# Minibinder substitutions against a Termititenax aidoneus toxin

The target is Toxin from Termititenax aidoneus, possibly a single domain of it.

Target sequence: MPDDELLKSIGQKIRVLRQAQKLSLEELAFSANISTSYLLQIEQGKRNPTIKTIYGIALILDIKPAELLPEASRAYNGTYLEHLSQLLANPTSRNKATILKILKQIAKSVKN

Starting binder sequence: SMLRFIRQVLLFIKEEFTPDDSEEIEEAIESLKEIVENYPNKDEIIEFFERYKEEAKKNKGNKKELEKLLKEYEKRFLGQ

In silico complex, binder last:
């Protein structure tokens, strides 16, 4: 179970982005309306932040909350193609919009 | 392979979309064009996609002609 890895990943991303914006630990904690001790524990991977805390920190850092979360990189490309292949094998009319969305994601990832 | 994956998308368009889905057909084909943009034979593939798109948009939903085009795709791009 990767609980420690998840929390360390989130905390490291917060610390890196905070430092990139030249914010002290105290400044980010004050702006996000949390204690400095709580933010320190989050950055160290010792505390599981609430969803509200994630959104508040992301707002202060001017990023999307999803950018604070680890990517599922091992499943990223294979999962999209495999998922779409399974949907295409069993097409229904209700799947049209989902298939178009996933196809656009594949197109964007190939163009990078 | 990506060209084999693209055949599955073309088959889905034939089986599930109607001429009333004209905007969705356009959107799907544009995504396919982006996928092959860096291929050495992209112009040949894109020309095929335009022919497939226009046939899929015809009012009578001519599945026989789309099936012929899919067989052409297999021969030209998948090596028969």
């Amino acid at each position: 179970m990767p609980d420690d890895e998840l929390l360390k990943s989130i905390g490291q991303k917060i610390r890196v982005l905070r430092q990139a914006q030249k914010l002290s630990l105290e400044e980010l904690a004050f702006s996000a309306n949390i204690s400095t001790s709580y933010l320190l524990q989050i950055e160290q991977g010792k505390r599981n932040p609430t969803i509200k805390t994630i959104y508040g920190i992301a707002l202060i850092l001017d990023i999307k909350p999803a950018e604070l979360l680890p990517e599922a990189s091992r499943a990223y490309n294979g999962t999209y193609l495999e998922h779409l292949s399974q949907l295409l094998a069993n097409p229904t009319s209700r799947n049209k919009a989902t298939i178009l969305k996933i196809l656009k994601q594949i197109a964007k990832s190939v163009k990078n | 392979s990506m060209l084999r994956f693209i055949r599955q998308v073309l088959l889905f368009i034939k089986e599930e979309f109607t001429p009333d889905d004209s905007e969705e057909i356009e959107e799907a084909i544009e995504s396919l064009k982006e996928i092959v943009e860096n291929y050495p034979n992209k112009d040949e593939i894109i020309e095929f996609f335009e022919r497939y798109k226009e046939e899929a948009k015809k009012n009578k939903g001519n599945k026989k002609e789309l099936e012929k085009l899919l067989k052409e795709y297999e021969k030209r791009f998948l090596g028969q």

Binding was never measured, and every structure and outcome here is a model's prediction.

## Trial 1

How does the starting binder, the first parent, respond to Phe12Arg/Asp21Gln/Ala28Arg?

Result: The variant ranks worse and is dropped. It cannot be placed reliably on the target. In the parent, Phe12 lies against target Leu88, Pro91, Lys96 and Ile99, Asp21 forms a salt bridge with Lys96, and Ala28 grazes Leu100 and Leu103. Placing arginines near hydrophobic side chains or removing the salt bridge could each be responsible.

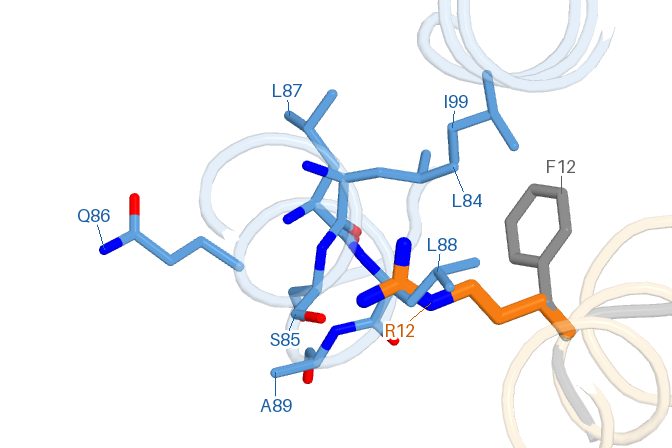
Phe12Arg, overlaid on the parent's pose near target Leu84, Leu88 and Ile99, with the old side chain gray, the new one orange and target residues blue. Throughout, dashed lines are the polar contacts of just the one model drawn; the text counts only contacts that most of the models share.

## Trial 2

What does Glu37Gln do in a binder loop?

Result: It is predicted to be tolerated, with no gain, so the parent stays. Neither side chain keeps a steady hold on the target, which probably explains why removing the charge matters little.

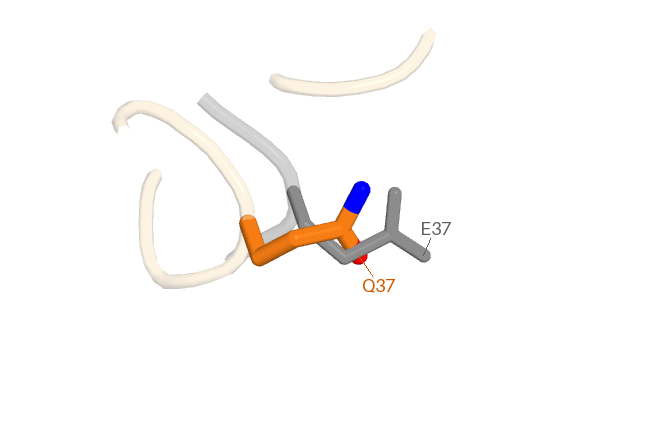
Glu37Gln, with no target residue close enough to draw.

## Trial 3

What follows from Glu16Trp in the binder's first helix?

Result: The ranking is about the same, and Glu16 remains. Tryptophan retains the contacts with target Pro91 and Thr92 and the backbone hydrogen bond to Lys96, and adds Ser93. Binder Phe5 meanwhile loses target Leu103, perhaps offsetting the gain.

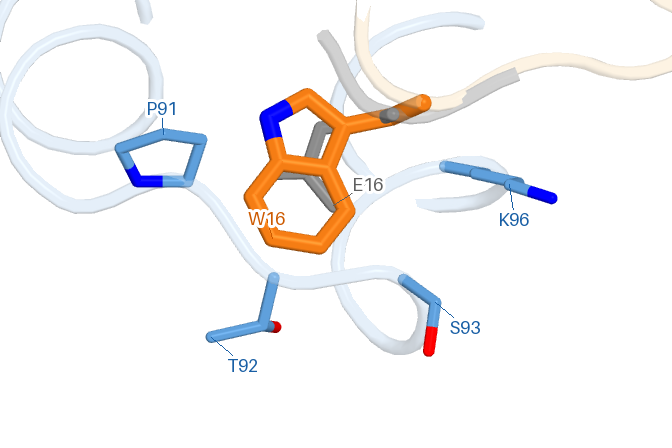
Glu16Trp beside target Pro91, Thr92, Ser93 and Lys96.

## Trial 4

How does Phe5Leu, earlier in that helix, fare?

Result: It ranks better and becomes the parent. Phe5 touches target Leu81, Leu84, Leu103 and Ile106. Leucine keeps Leu81 and Leu84 and trades the others for Ser85, while binder Leu32 loses its hold on target Leu103. A smaller hydrophobic side chain may let the helix settle more comfortably, though the contacts alone do not explain the gain.

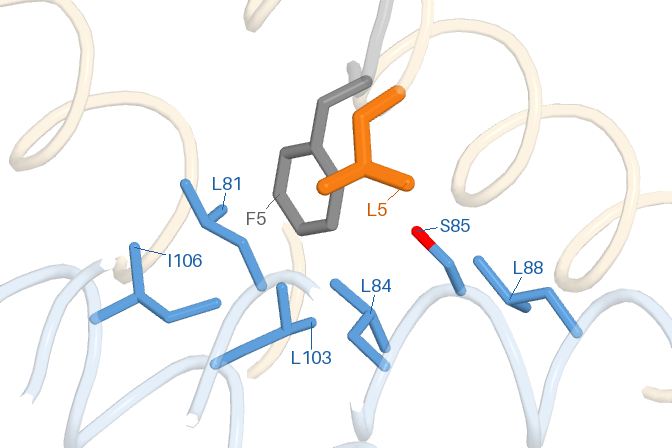
Phe5Leu among target Leu81, Leu84, Ser85, Leu103 and Ile106.

## Trial 5

What is the effect of Phe17Met/Ala28Glu/Ser31Gly?

Result: This set is predicted to be severely damaging and is discarded. The model finds no dependable binding arrangement. In the parent, Phe17 rests against target Lys96, Ala28 sits near Leu100 and Leu103, and Ser31 touches Leu103. Glutamate may be unwelcome beside those leucines, and glycine may loosen the binder's second helix, but their effects cannot be separated.

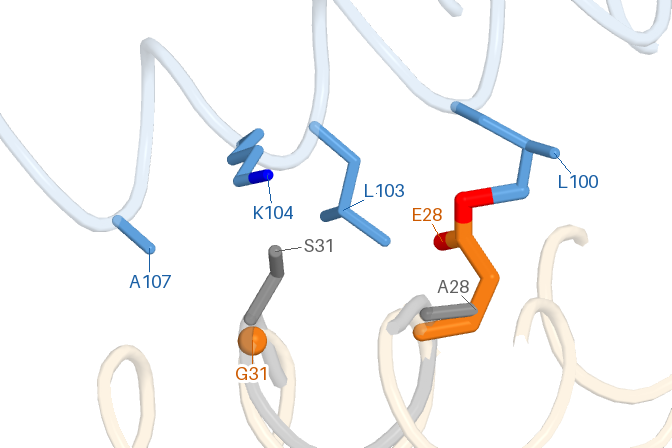
Ala28Glu and Ser31Gly near target Leu100, Leu103, Lys104 and Ala107.

## Trial 6

What happens with Glu16Phe?

Result: Predicted affinity is higher, and the substitution carries forward. In this parent, Glu16 offers only its backbone hydrogen bond to target Lys96. Phenylalanine preserves that bond and covers Pro91, Thr92 and Ser93, plausibly because a flat ring suits the proline surface. Tryptophan reaches the same residues without benefit in Trial 3, so ring size or the different parent may matter.

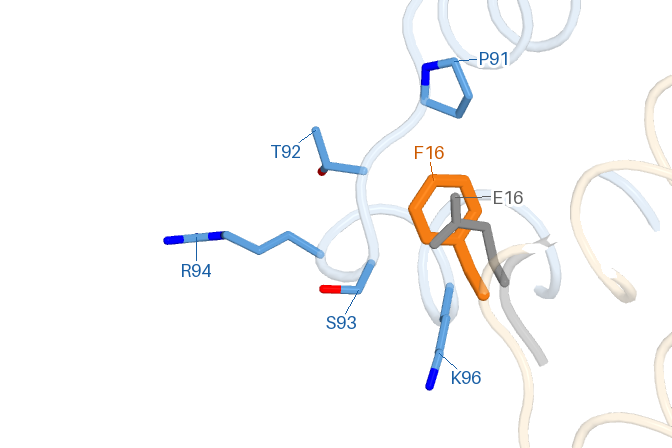
Glu16Phe beside target Pro91, Thr92, Ser93 and Lys96.

## Trial 7

How does Phe16Leu/Glu24Asp/Ile35Leu compare with the parent?

Result: It ranks far lower and is set aside. Leu16 keeps target Pro91 and Thr92 but loses Ser93. Asp24 still touches Leu100, and Leu35 adds Val110 to its contacts with Ile106 and Ala107. Binder Met2, Val9 and Phe12 lose target Leu81, Leu103 and Asn95, respectively. Despite gains elsewhere, the first helix appears less well seated.

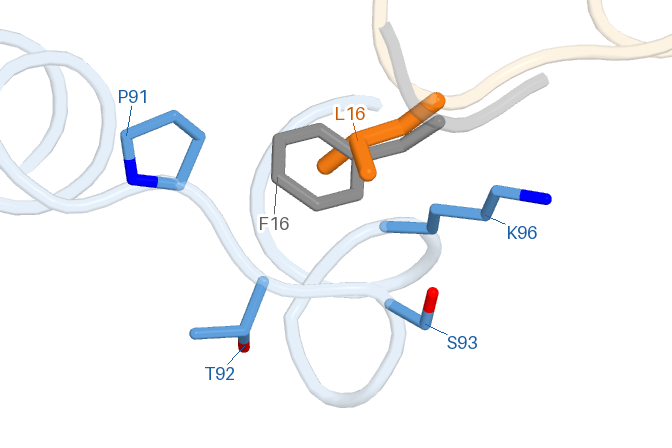
Phe16Leu next to target Pro91, Thr92, Ser93 and Lys96.

## Trial 8

What does Glu37Gln do in the present parent?

Result: Predicted affinity is essentially unchanged, and Glu37 stays. As in Trial 2, neither residue has a lasting target contact.

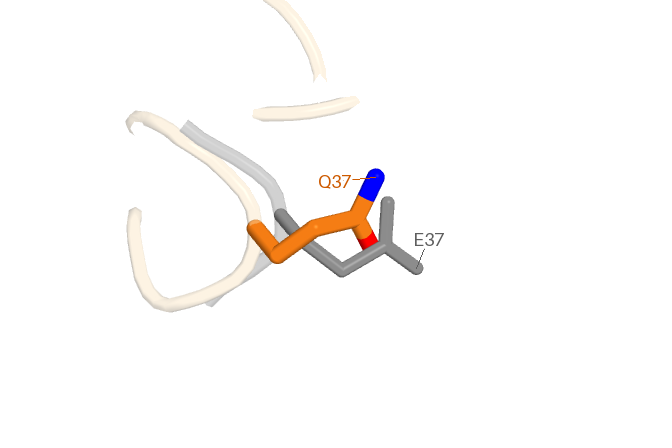
Glu37Gln, with no target residue within drawing range.

## Trial 9

How does the binder respond to Thr18Ser?

Result: The substitution is predicted to be tolerated but is not adopted. Neither residue at this loop position steadily engages the target, so the missing methyl group probably has little to contribute.

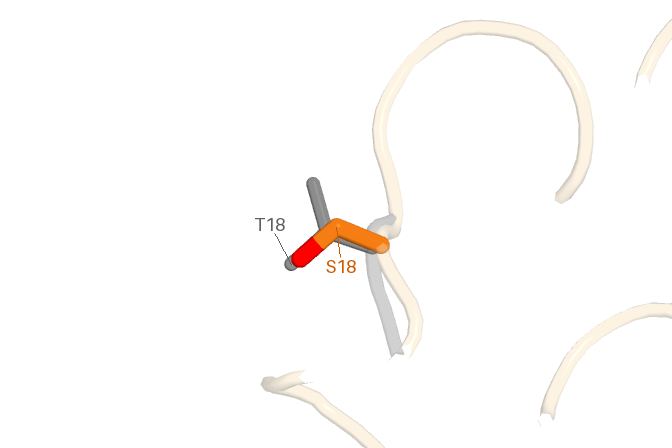
Thr18Ser, with no target residue near enough to show.

## Trial 10

What comes of Phe16Asn/Phe17Asn/Glu27Phe?

Result: Predicted affinity is much lower, so the parent stands. Asn16 only brushes target Pro91 and Lys96, and Asn17 lets go of Lys96. Phe27 touches Leu100 and Lys104 but cannot form glutamate's salt bridge with Lys104. A new bridge from binder Glu24 to target Lys96 apparently cannot offset the combined loss of aromatic surface and the original charge pair.

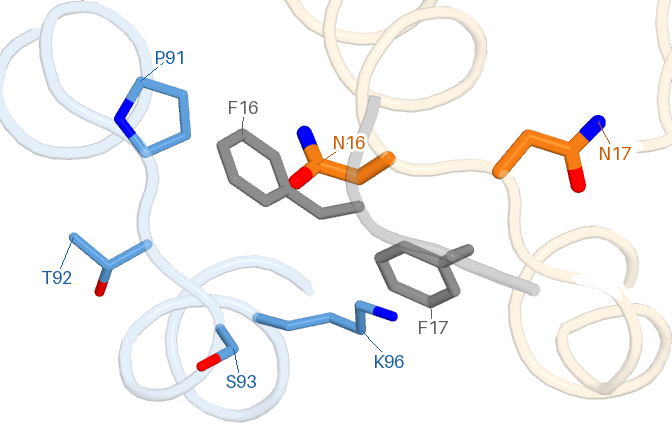
Phe16Asn and Phe17Asn near target Pro91, Thr92, Ser93 and Lys96.

## Trial 11

What does the longer side chain of Asp21Glu do?

Result: The variant ranks level with the parent, which keeps Asp21. Glutamate maintains the salt bridge with target Lys96 and also lies against that residue. Either acid seems able to pair with the flexible lysine.

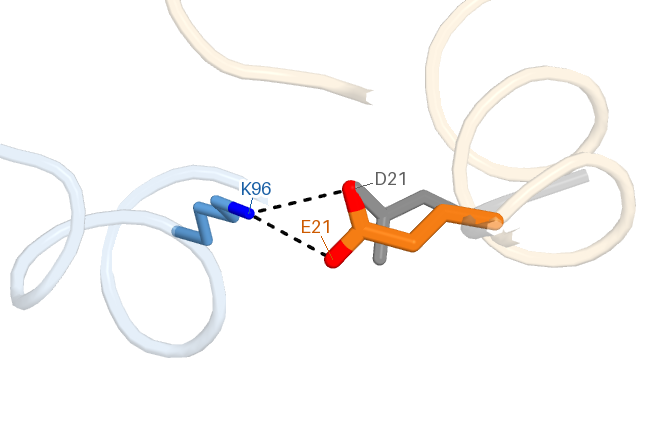
Asp21Glu beside target Lys96.

## Trial 12

How does Phe12Tyr/Glu34Lys/Glu37Gln fare?

Result: The combination is predicted to be advantageous and becomes the parent. Tyr12 keeps phenylalanine's contacts with target Leu88, Pro91, Asn95, Lys96 and Ile99, adds Thr92, and hydrogen bonds to the backbone of Thr92 and Lys96. Lys34 stays against Ala107 but gives up the contact and salt bridge with Lys111, while Gln37 reaches Val110. Tyrosine's hydroxyl is an appealing explanation, although this trial does not isolate it.

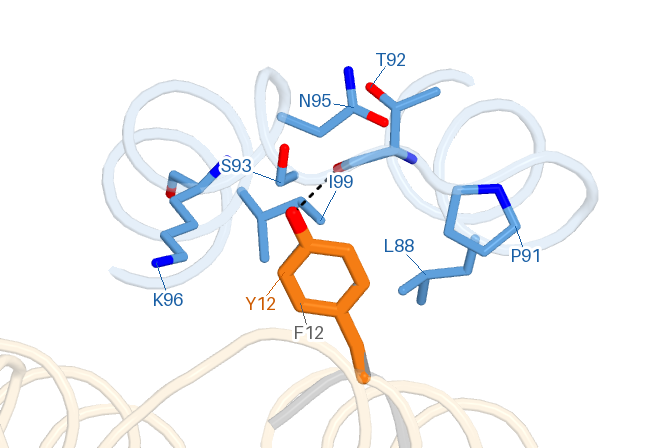
Phe12Tyr among target Leu88, Pro91, Thr92, Asn95, Lys96 and Ile99.

## Trial 13

What is the effect of Met2Arg/Phe16Leu/Lys34Tyr?

Result: The variant ranks far worse and is not kept. Met2 rests on target Leu81, whereas arginine merely skims Asn77, Leu81 and Val110. Tyr34 retains Ala107, Leu16 again loses Ser93, and binder Tyr12 loses target Asn95. The parallel with Trial 7 casts suspicion on Leu16, but a charge beside target Leu81 could also hurt.

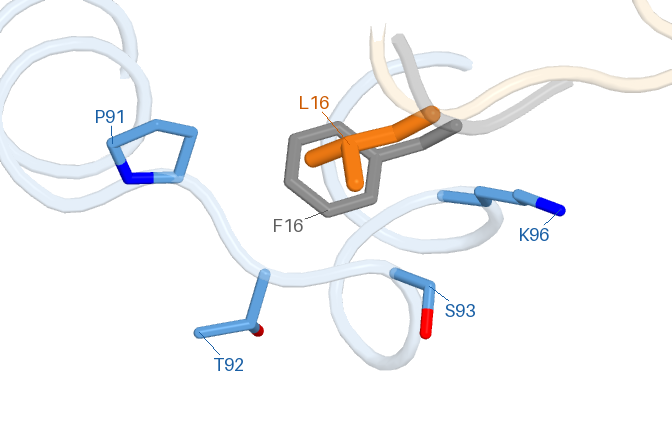
Phe16Leu alongside target Pro91, Thr92, Ser93 and Lys96.

## Trial 14

What happens with Tyr12Leu/Glu24Ile/Leu32Ile?

Result: These substitutions are predicted to be strongly damaging, and none carries forward. Leu12 retains only target Pro91 and Ile99, forfeiting tyrosine's hydrogen bonds, and binder Phe16 loses target Thr92 and Ser93. Ile24 draws back from Leu100 as Ile32 closes on Leu103. The weakened grip around the target's Pro91 loop is a likely cause.

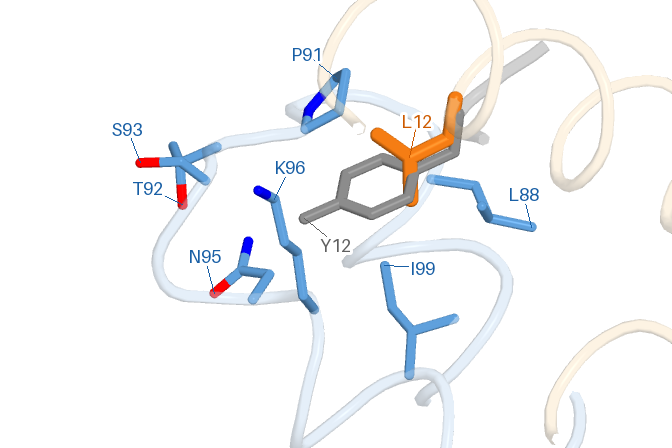
Tyr12Leu near target Leu88, Pro91, Thr92, Lys96 and Ile99.

## Trial 15

How does Val9Ile/Ser31Gly/Leu32Val affect the design?

Result: It ranks lower, leaving the parent in place. Ile9 keeps target Leu103 and Val32 meets it more fully than Leu32 does, but Gly31 only grazes Leu103 and Ala107. Binder Leu5 and Tyr12 lose target Ser85 and Asn95, respectively. Glycine's flexibility or altered packing between the binder's helices might account for the decline.

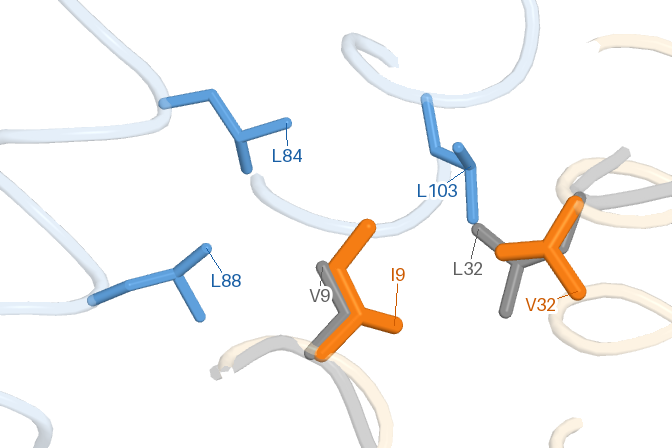
Val9Ile and Leu32Val near target Leu84, Leu88 and Leu103.

## Trial 16

What follows from Leu5Val/Tyr12Glu/Glu24Leu?

Result: Predicted affinity is far lower, and the parent is retained. Val5 trades target Ser85 for Leu81, and Leu24 shifts from Leu100 to Lys96. Glu12 keeps Leu88 and Ile99 and forms a salt bridge with Arg94, but lacks tyrosine's hydrogen bonds. Both it and binder Phe16 lose target Pro91 and Thr92. The new charge pair seems a poor replacement for the ring.

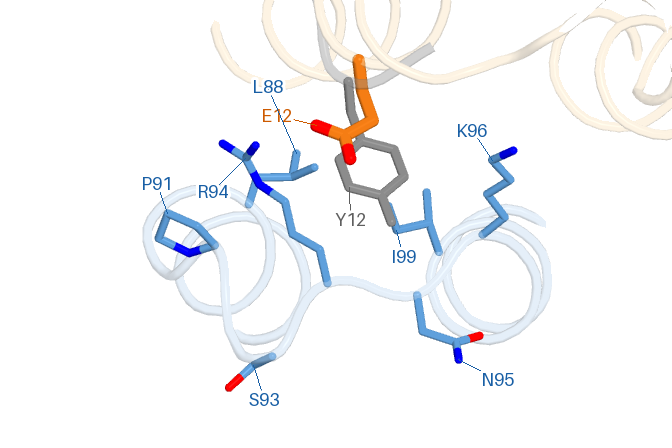
Tyr12Glu near target Leu88, Pro91, Arg94, Lys96 and Ile99.

## Trial 17

What does Tyr12Leu do on its own?

Result: It ranks much worse, so Tyr12 stays. Leucine touches target Leu88 and Ile99 but loses Pro91, Thr92, Asn95, Lys96 and the hydrogen bonds, while binder Val9 gains target Leu88. This substitution alone suffices for a large predicted loss, suggesting that a hydrophobic side chain here also needs the reach of a ring.

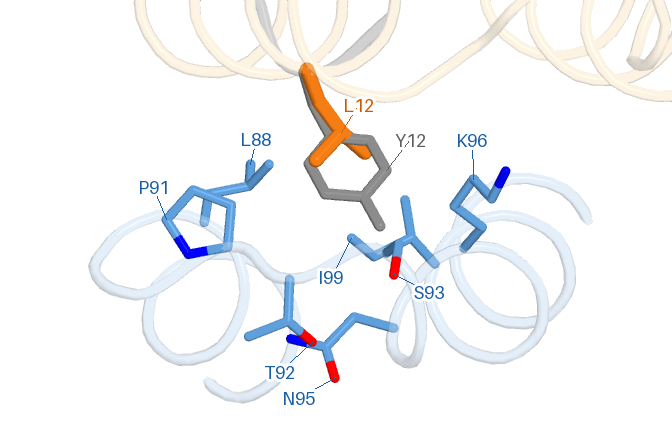
Tyr12Leu among target Leu88, Pro91, Thr92, Asn95, Lys96 and Ile99.

## The design and its target

The best design comes from Trial 12 and carries Phe5Leu/Phe12Tyr/Glu16Phe/Glu34Lys/Glu37Gln. It ranks far better than the starting binder, and its interface is predicted with confidence.

Final binder sequence: SMLRLIRQVLLYIKEFFTPDDSEEIEEAIESLKKIVQNYPNKDEIIEFFERYKEEAKKNKGNKKELEKLLKEYEKRFLGQ

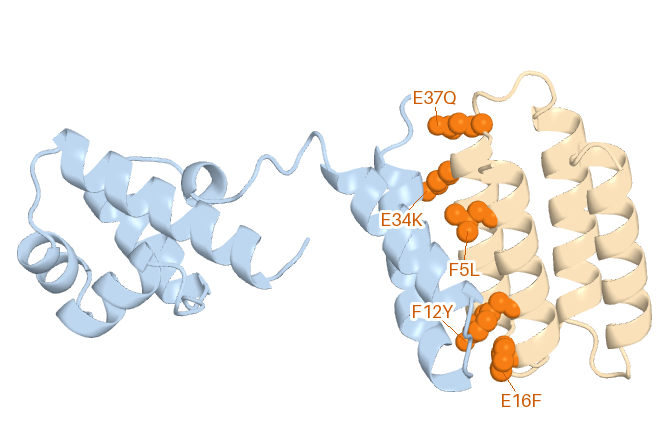
The final complex, with the target pale blue, the binder pale orange and side chains that differ from the start as orange spheres.

The predictions favor aromatic side chains around the target's Pro91 loop. Binder position 12 suits tyrosine, which spans target Leu88 to Ile99 and hydrogen bonds to the backbone, and position 16 suits phenylalanine over Pro91, Thr92 and Ser93. At binder position 5, beside target Leu84 and Ser85, leucine is preferred to phenylalanine.

Other features of the modelled interface are less directly tested. Binder Met2, Val9 and Ile35 supply hydrophobic contacts to target Leu81, Leu103 and the Ile106/Ala107 patch, respectively. Acids at binder positions 21 and 27 pair with target Lys96 and Lys104, and either aspartate or glutamate serves at 21. Binder loop positions 18 and 37 tolerate conservative substitutions.

The predictions argue most clearly against leucine at binder position 12. Charged residues at 12 or 28, leucine or asparagine at 16, and glycine at 31 also look best avoided, although each appears only alongside other substitutions.